Designing a minibinder for the Pam3 baseplate plug protein gp18

The surface our binder covers is an exposed strand, its neighboring strand and the loops around them, on a gp18 domain-containing protein from the baseplate plug of cyanophage Pam3. Every structure and binding effect here comes from calculation, with no experimental measurement behind it.

The target sequence is: MITIPLLAGSENAHQQFSMQLDNNYIDFVINYVSYLEQPAWTVDLYRDGTPLIYGAMLEPNANIIGGYQLGIGSMVFIGEEVTLDNLGIDNSLNWTP

Our 88-residue starting binder is: RRLVVYPSREGLDEDVVGPVLFVVVDEDGDLEWAMERRIPLTREQMERVAEQIAAQFEGVDVVIDPDPEEFERMRERLEEALERLRSR

Backbone model:
């Protein structure tokens, strides 16, 4: 199990990184979205420039890649509902093969 | 093994680093794991990410912003390994 390193706060409302998940190098684009009825942190995933998912919301107990059959494992958000300032602090995004 | 953190420092002030490469290397210096952050971070944020990564690799030694001479000795090996990784 690998925990995805996430940074909270308005200064990180947009963050981008790539990281190794077993035999895959996955690109993450993460955004805090405040103009929706409920504020959200969303995740876009790419592999070698190919989009895997767009706009997955980080919600407790959700596997953000579970519905897509991508073959890169599962990525489950656990802990408290998101705020701007609690991402990766009161919650975590965990990957398993 | 070690978690080595390579900030890019081109033209940035003391409190902000450029894009950052995080790598875990074994005792022979071979790449075991990598993460690349593309958006500049504060030094505090870089250190926080390093702590989050290190917590997942029990017993890993953390080396932040190593001596440029040391980086040059490892650069070609890491660049080759990263190029292979990026296409996966």
């Amino acid at each position: 199990m690998i925990t995805i390193p996430l940074l909270a706060g308005s200064e990180n409302a947009h963050q981008q990184f790539s990281m190794q998940l077993d035999n895959n190098y996955i690109d993450f684009v993460i955004n805090y979205v405040s103009y929706l009825e409920q504020p959200a942190w969303t995740v876009d995933l790419y592999r070698d420039g190919t989009p895997l998912i767009y706009g997955a919301m980080l919600e407790p107990n959700a596997n953000i890649i579970g519905g897509y059959q991508l073959g890169i494992g599962s990525m489950v958000f656990i802990g408290e509902e998101v705020t701007l300032d609690n991402l990766g602090i009161d919650n975590s995004l965990n990957w398993t093969p | 093994r070690r978690l080595v953190v390579y900030p890019s420092r081109e033209g940035l002030d003391e409190d902000v680093v450029g894009p950052v490469l995080f790598v875990v290397v074994d005792e022979d210096g071979d790449l075991e794991w990598a993460m690349e952050r593309r958006i500049p971070l504060t030094r505090e944020q870089m250190e926080r990410v390093a702590e989050q990564i290190a917590a997942q690799f029990e017993g890993v030694d953390v080396v932040i912003d190593p001596d440029p001479e040391e980086f040059e000795r490892m650069r070609e090996r890491l660049e080759e390994a990263l190029e292979r990784l990026r296409s996966r």

The binder's third strand and the following loop, W33 to I39, run along target residues H14 to Q20, pairing backbone to backbone. Its first helix covers the target's I2, T3, P5 and L7, while its second helix and tail reach Q20, N23 and Y25. In each round, we compare a single swap in the binder with the running best.

We begin with I39T, in the loop after the third strand, where isoleucine rests against the target's H14, Q15 and Q16. Predicted binding is improved, and this becomes the running best. Threonine gives up H14, keeps both glutamines and hydrogen-bonds to the backbone of Q16. Nearby, binder R37 gains a hydrogen bond to target N12. A small, polar branched residue probably suits this polar strand edge better than a purely greasy one.

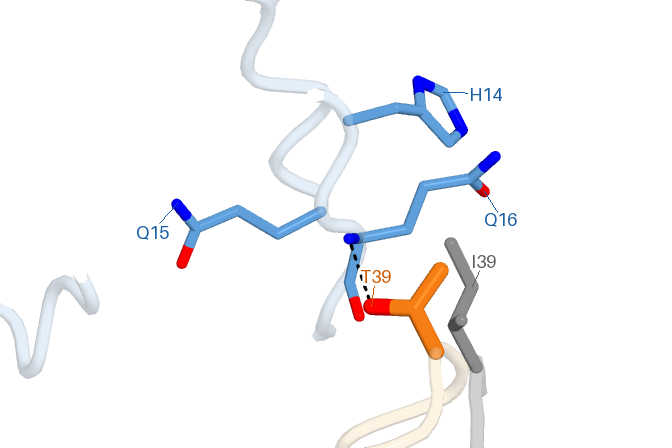
I39T beside target H14, Q15 and Q16, with the old side chain gray, the new one orange and target residues blue. Dashes in these pictures mark polar contacts in a single prediction; the text counts only contacts that most of the models share.

Next is V49M, in the first helix, where valine touches the target's P5 and L7. The modelled interaction holds steady, so valine stays. Methionine meets the same residues, and its extra length apparently finds nothing more to cover.

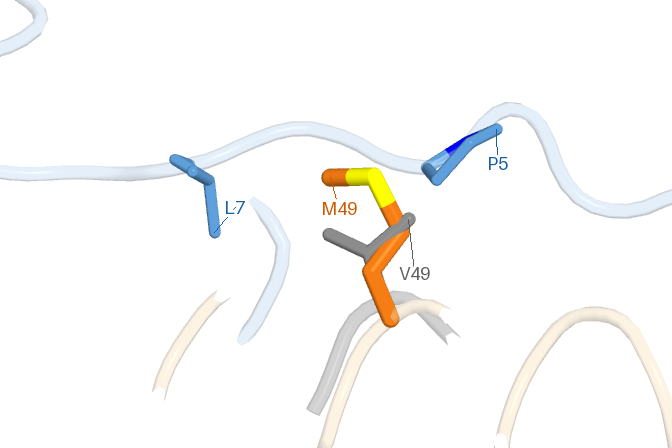
V49M with target P5 and L7.

R37W replaces a third-strand arginine that hydrogen-bonds to the target's N12 and Q15. Predicted binding is essentially unchanged, and we keep arginine. Tryptophan lies against target L7, Q15 and F17, perhaps making up in packing what it loses in hydrogen bonds.

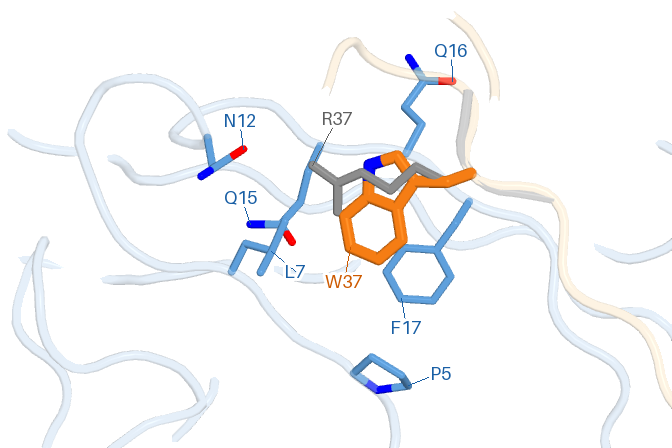
R37W among target L7, N12, Q15 and F17.

One position earlier comes E36F. This glutamate pairs its backbone with target S18, and both touches and hydrogen-bonds to target Y25. The modelled interaction gets far weaker, and the swap is dropped. The binder adopts a different pose, with phenylalanine making no lasting contact. A bulky nonpolar ring may be hard to accommodate in this polar spot.

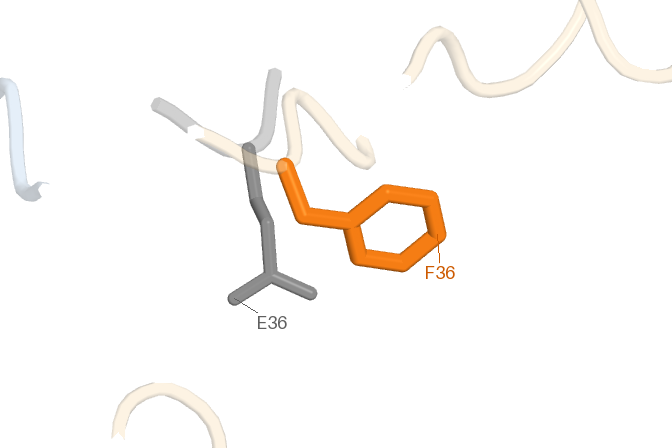
E36F with the binder models overlaid and no target residue near enough to draw.

With R37I we return to the arginine bonded to target N12 and Q15. There is no real change in predicted binding, so the running best stands. Isoleucine touches only target F17, suggesting that the arginine's hydrogen bonds are dispensable.

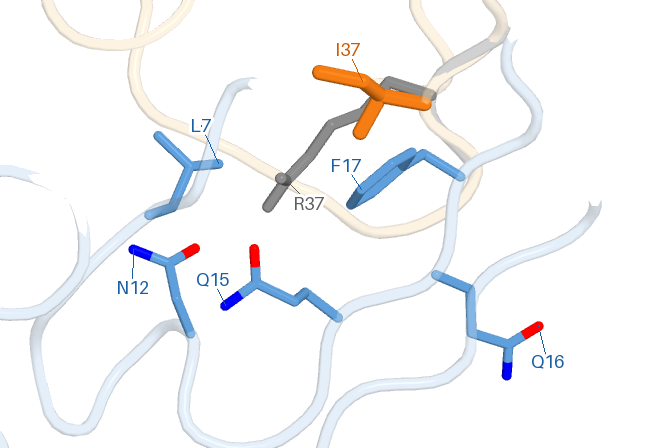
R37I near target N12, Q15 and F17.

R38E reverses the charge of a loop residue that pairs backbones with target Q16, leans on it, and hydrogen-bonds to S18. The modelled interaction is about as strong as before, and arginine remains. Glutamate loses the S18 bond but preserves the Q16 contacts, which may be what matters more.

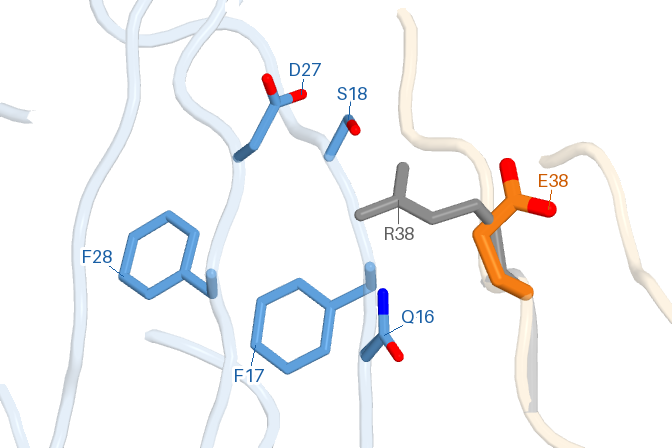
R38E with target Q16, S18 and D27.

Now we move to the second helix for A81Y, where alanine has no consistent contact with the target. The modelled interaction gets stronger, and tyrosine joins T39 in the running best. It lies against target Q20 and hydrogen-bonds to it. Binder L82 also picks up target Y25, and L85 picks up N23, although E36 loses its side-chain contacts with Y25. The longer residue seems to bridge a gap that alanine cannot span.

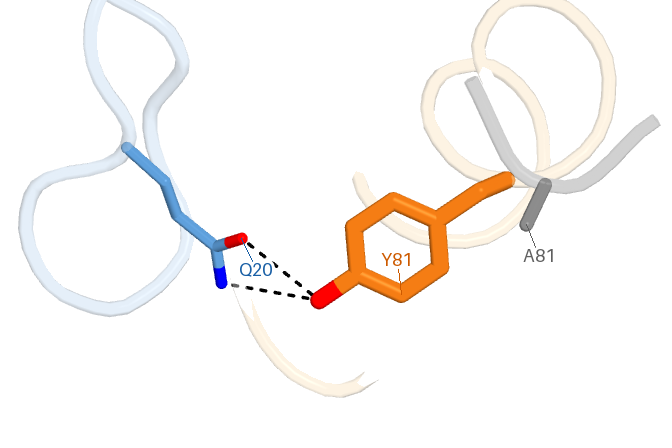
A81Y beside target Q20.

E36I changes the glutamate whose backbone now carries its bonds to target S18 and Y25. Predicted binding is sharply reduced, so we keep glutamate. Again the binder sits differently, and the new residue has no stable contact. Isoleucine could in principle make the same backbone bonds, so the contacts alone do not explain this. Together with E36F, it suggests that bulky hydrophobic residues fit poorly here.

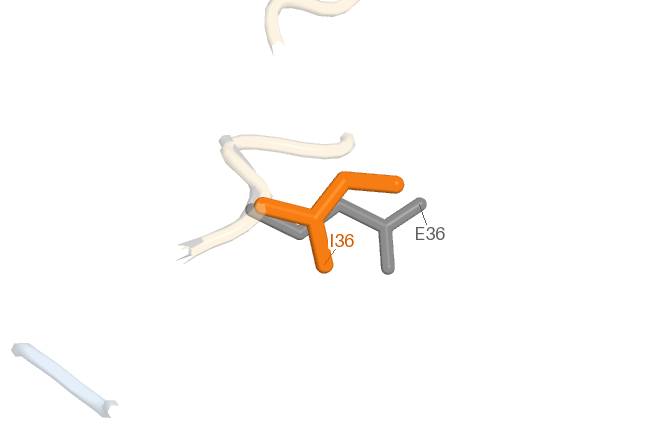
E36I with the binder models overlaid and no target residue within drawing range.

We revisit R37W with Y81 in place, where arginine touches target L7 and F17 and hydrogen-bonds to Q15. Predicted binding stays level, and the swap is set aside. Tryptophan spreads over P5, L7, Q15 and F17, but binder R38 loses its salt bridge to target D27. Those changes may cancel.

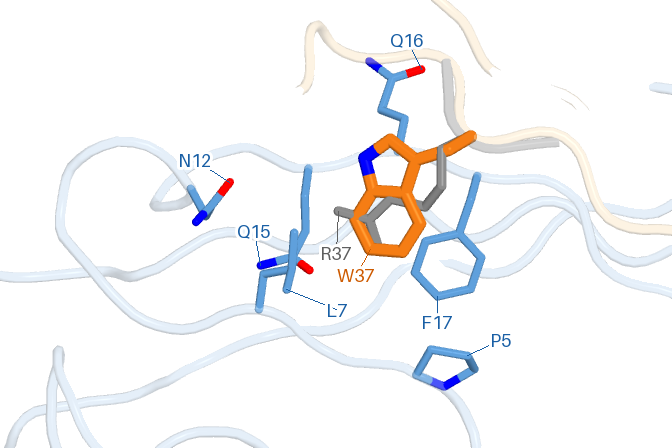
R37W with target P5, L7, Q15 and F17.

R38K shortens that neighboring arginine, which now pairs with target Q16, touches Q16 and F17, hydrogen-bonds to S18 and forms the D27 salt bridge. The modelled interaction hardly moves, and arginine stays. Lysine retains everything except the F17 contact, as we might expect of another long, positive side chain.

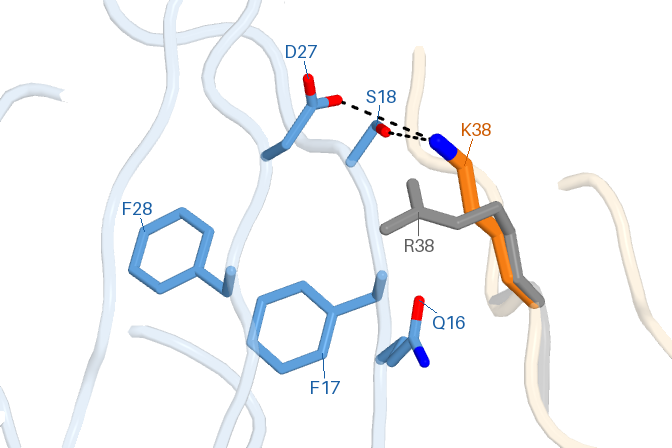
R38K with target Q16, F17, S18 and D27.

In the first helix, Q56N trims a glutamine that touches target I2 and T3 and hydrogen-bonds to the T3 backbone. We see similar predicted binding and retain glutamine. Asparagine still reaches I2 and makes the hydrogen bond, so the shorter amide appears sufficient.

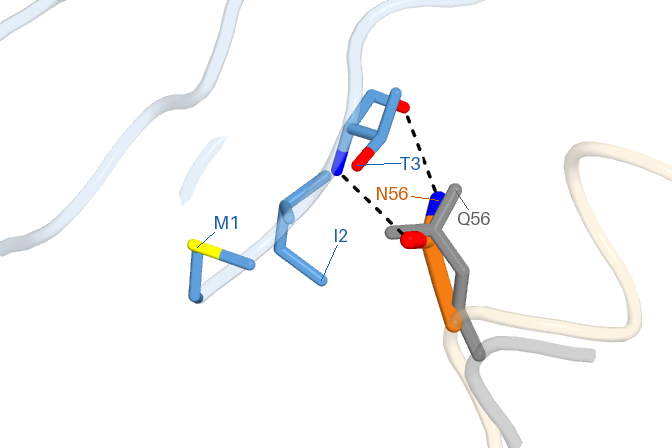
Q56N with target M1, I2 and T3.

A helical turn away, Q52M replaces a glutamine resting on target P5. This leaves predicted binding where it was, and the running best with it. Methionine also rests on P5, so the contact probably depends little on the amide.

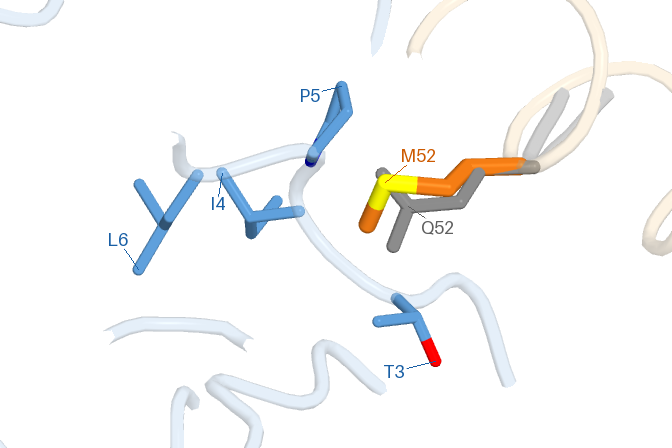
Q52M near target P5 and L6.

Q45G removes a first-helix side chain that touches target L7 and hydrogen-bonds to E11. The modelled interaction is much the same, and we do not adopt the swap. Glycine only grazes L7 and loses the E11 bond, implying that these contacts contribute little.

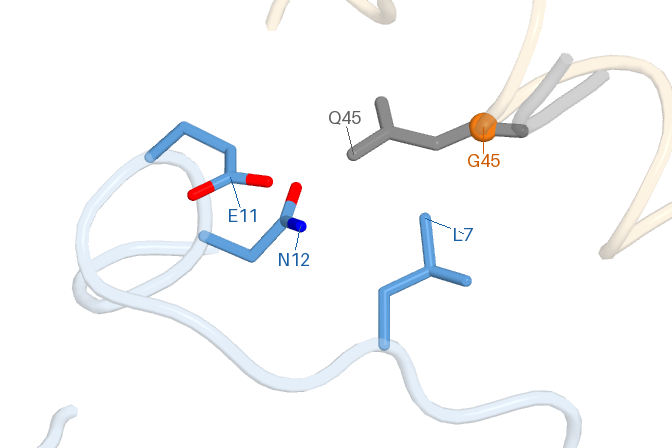
Q45G with target L7, E11 and N12.

Back in the second helix, L82V shrinks a leucine lying against target Y25. Predicted binding shows no clear shift, so leucine stays. Valine still touches Y25, and binder L78 now does too, possibly compensating for the smaller side chain.

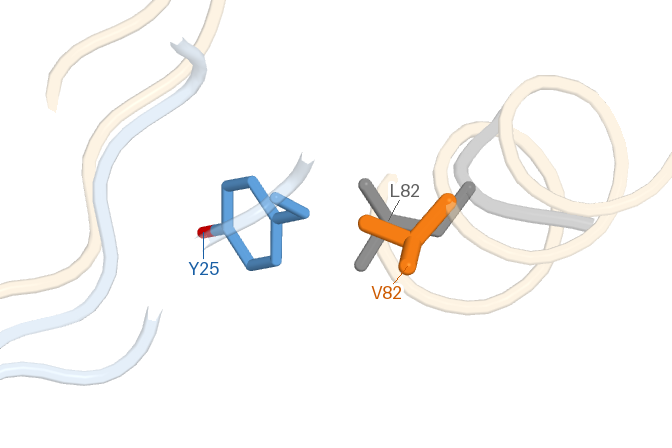
L82V beside target Y25.

We try R38E again, this time against an arginine that engages target Q16, F17 and S18 and is salt-bridged to D27. Predicted binding is effectively unchanged, and arginine is retained. Glutamate puts a like charge near D27, yet keeps the Q16 pairing and hydrogen-bonds to S18 and to the backbones of F17 and S18. Those bonds may offset the repulsion.

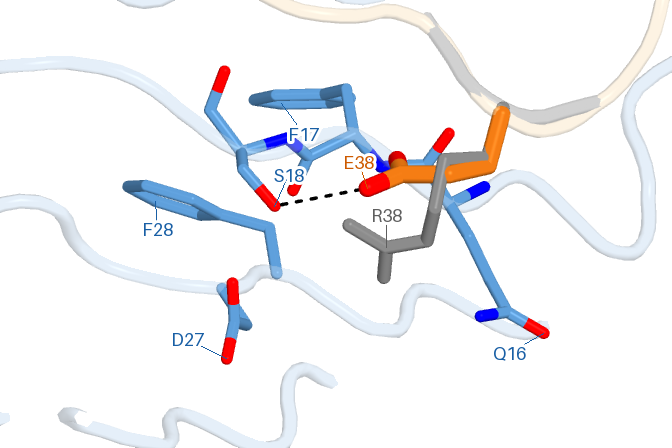
R38E among target Q16, F17, S18 and D27.

V24I enlarges a second-strand valine that makes no regular contact with the target. The modelled interaction neither strengthens nor weakens appreciably, and valine stays. Isoleucine is also out of contact, which likely explains the indifference.

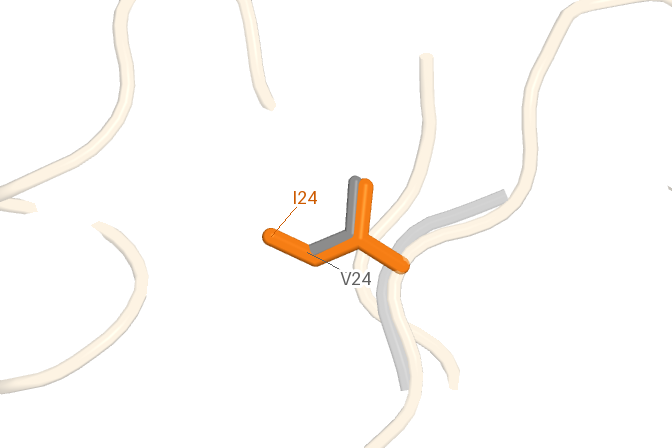
V24I, with no target residue close enough to draw.

R37L replaces the arginine touching target L7 and F17 and bonded to Q15. Once more predicted binding is comparable, and we keep arginine. Leucine contacts only F17, and the backbone pairing of binder T39 with target Q16 is lost. Like tryptophan and isoleucine, leucine may get by on packing against F17.

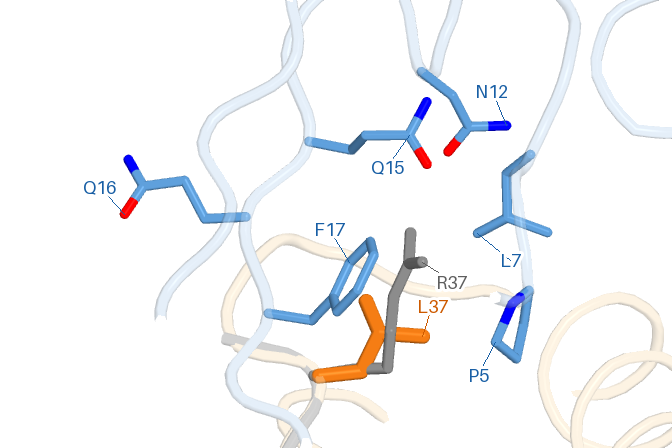
R37L near target L7, Q15 and F17.

R38L puts leucine in place of the arginine that meets target Q16, F17, S18 and D27. The modelled interaction becomes much weaker, and we discard the swap. The binder shifts, leucine holds no persistent contact, and binder Q45 and Q52 lose their contacts with target E11 and P5. Since lysine and glutamate are both tolerated, the likely requirement is a polar side chain, whatever the sign of its charge.

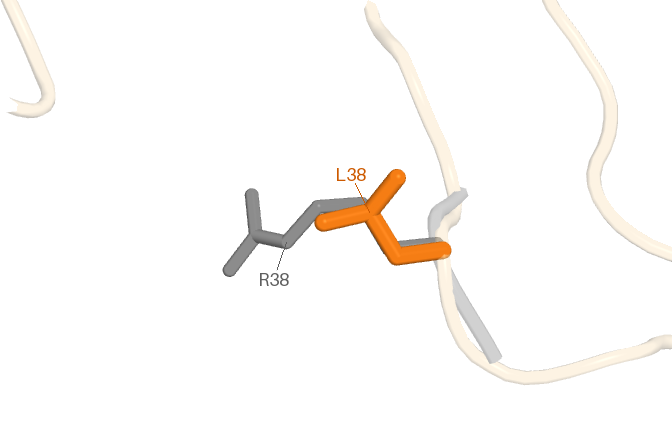
R38L with the binder models overlaid and no target residue near enough to show.

Our best design overall therefore carries I39T and A81Y. Its predicted binding is improved over the start, and its interface is modelled with confidence.

Its sequence is: RRLVVYPSREGLDEDVVGPVLFVVVDEDGDLEWAMERRTPLTREQMERVAEQIAAQFEGVDVVIDPDPEEFERMRERLEEYLERLRSR

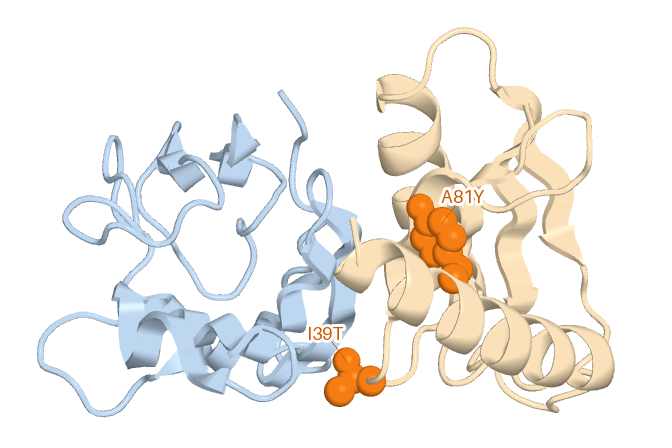
The final complex, with the target pale blue, the binder pale orange and the changed side chains as orange spheres.

So what does this target want? The predictions favor a binder that pairs along its exposed strand, with binder positions 34, 36, 38 and 39 bonding to the backbone of target Q20, S18 and Q16. Beside that pairing, binder W33 and M35 cover target M19, and M35 also meets P5 and F17, though neither binder residue was varied. The predictions favor glutamate at 36, a long polar residue at 38, and threonine at 39 against the target's glutamines. On the second helix, they favor tyrosine at 81, reaching target Q20.

Elsewhere the models allow more freedom. Binder position 37 accepts arginine or a hydrophobic residue against target F17, position 82 takes leucine or valine against Y25, and the individual swaps at 45, 49, 52 and 56 make little difference. What to avoid is bulky hydrophobic replacement at 36 or 38, where each one tried displaces the binder and greatly reduces predicted binding.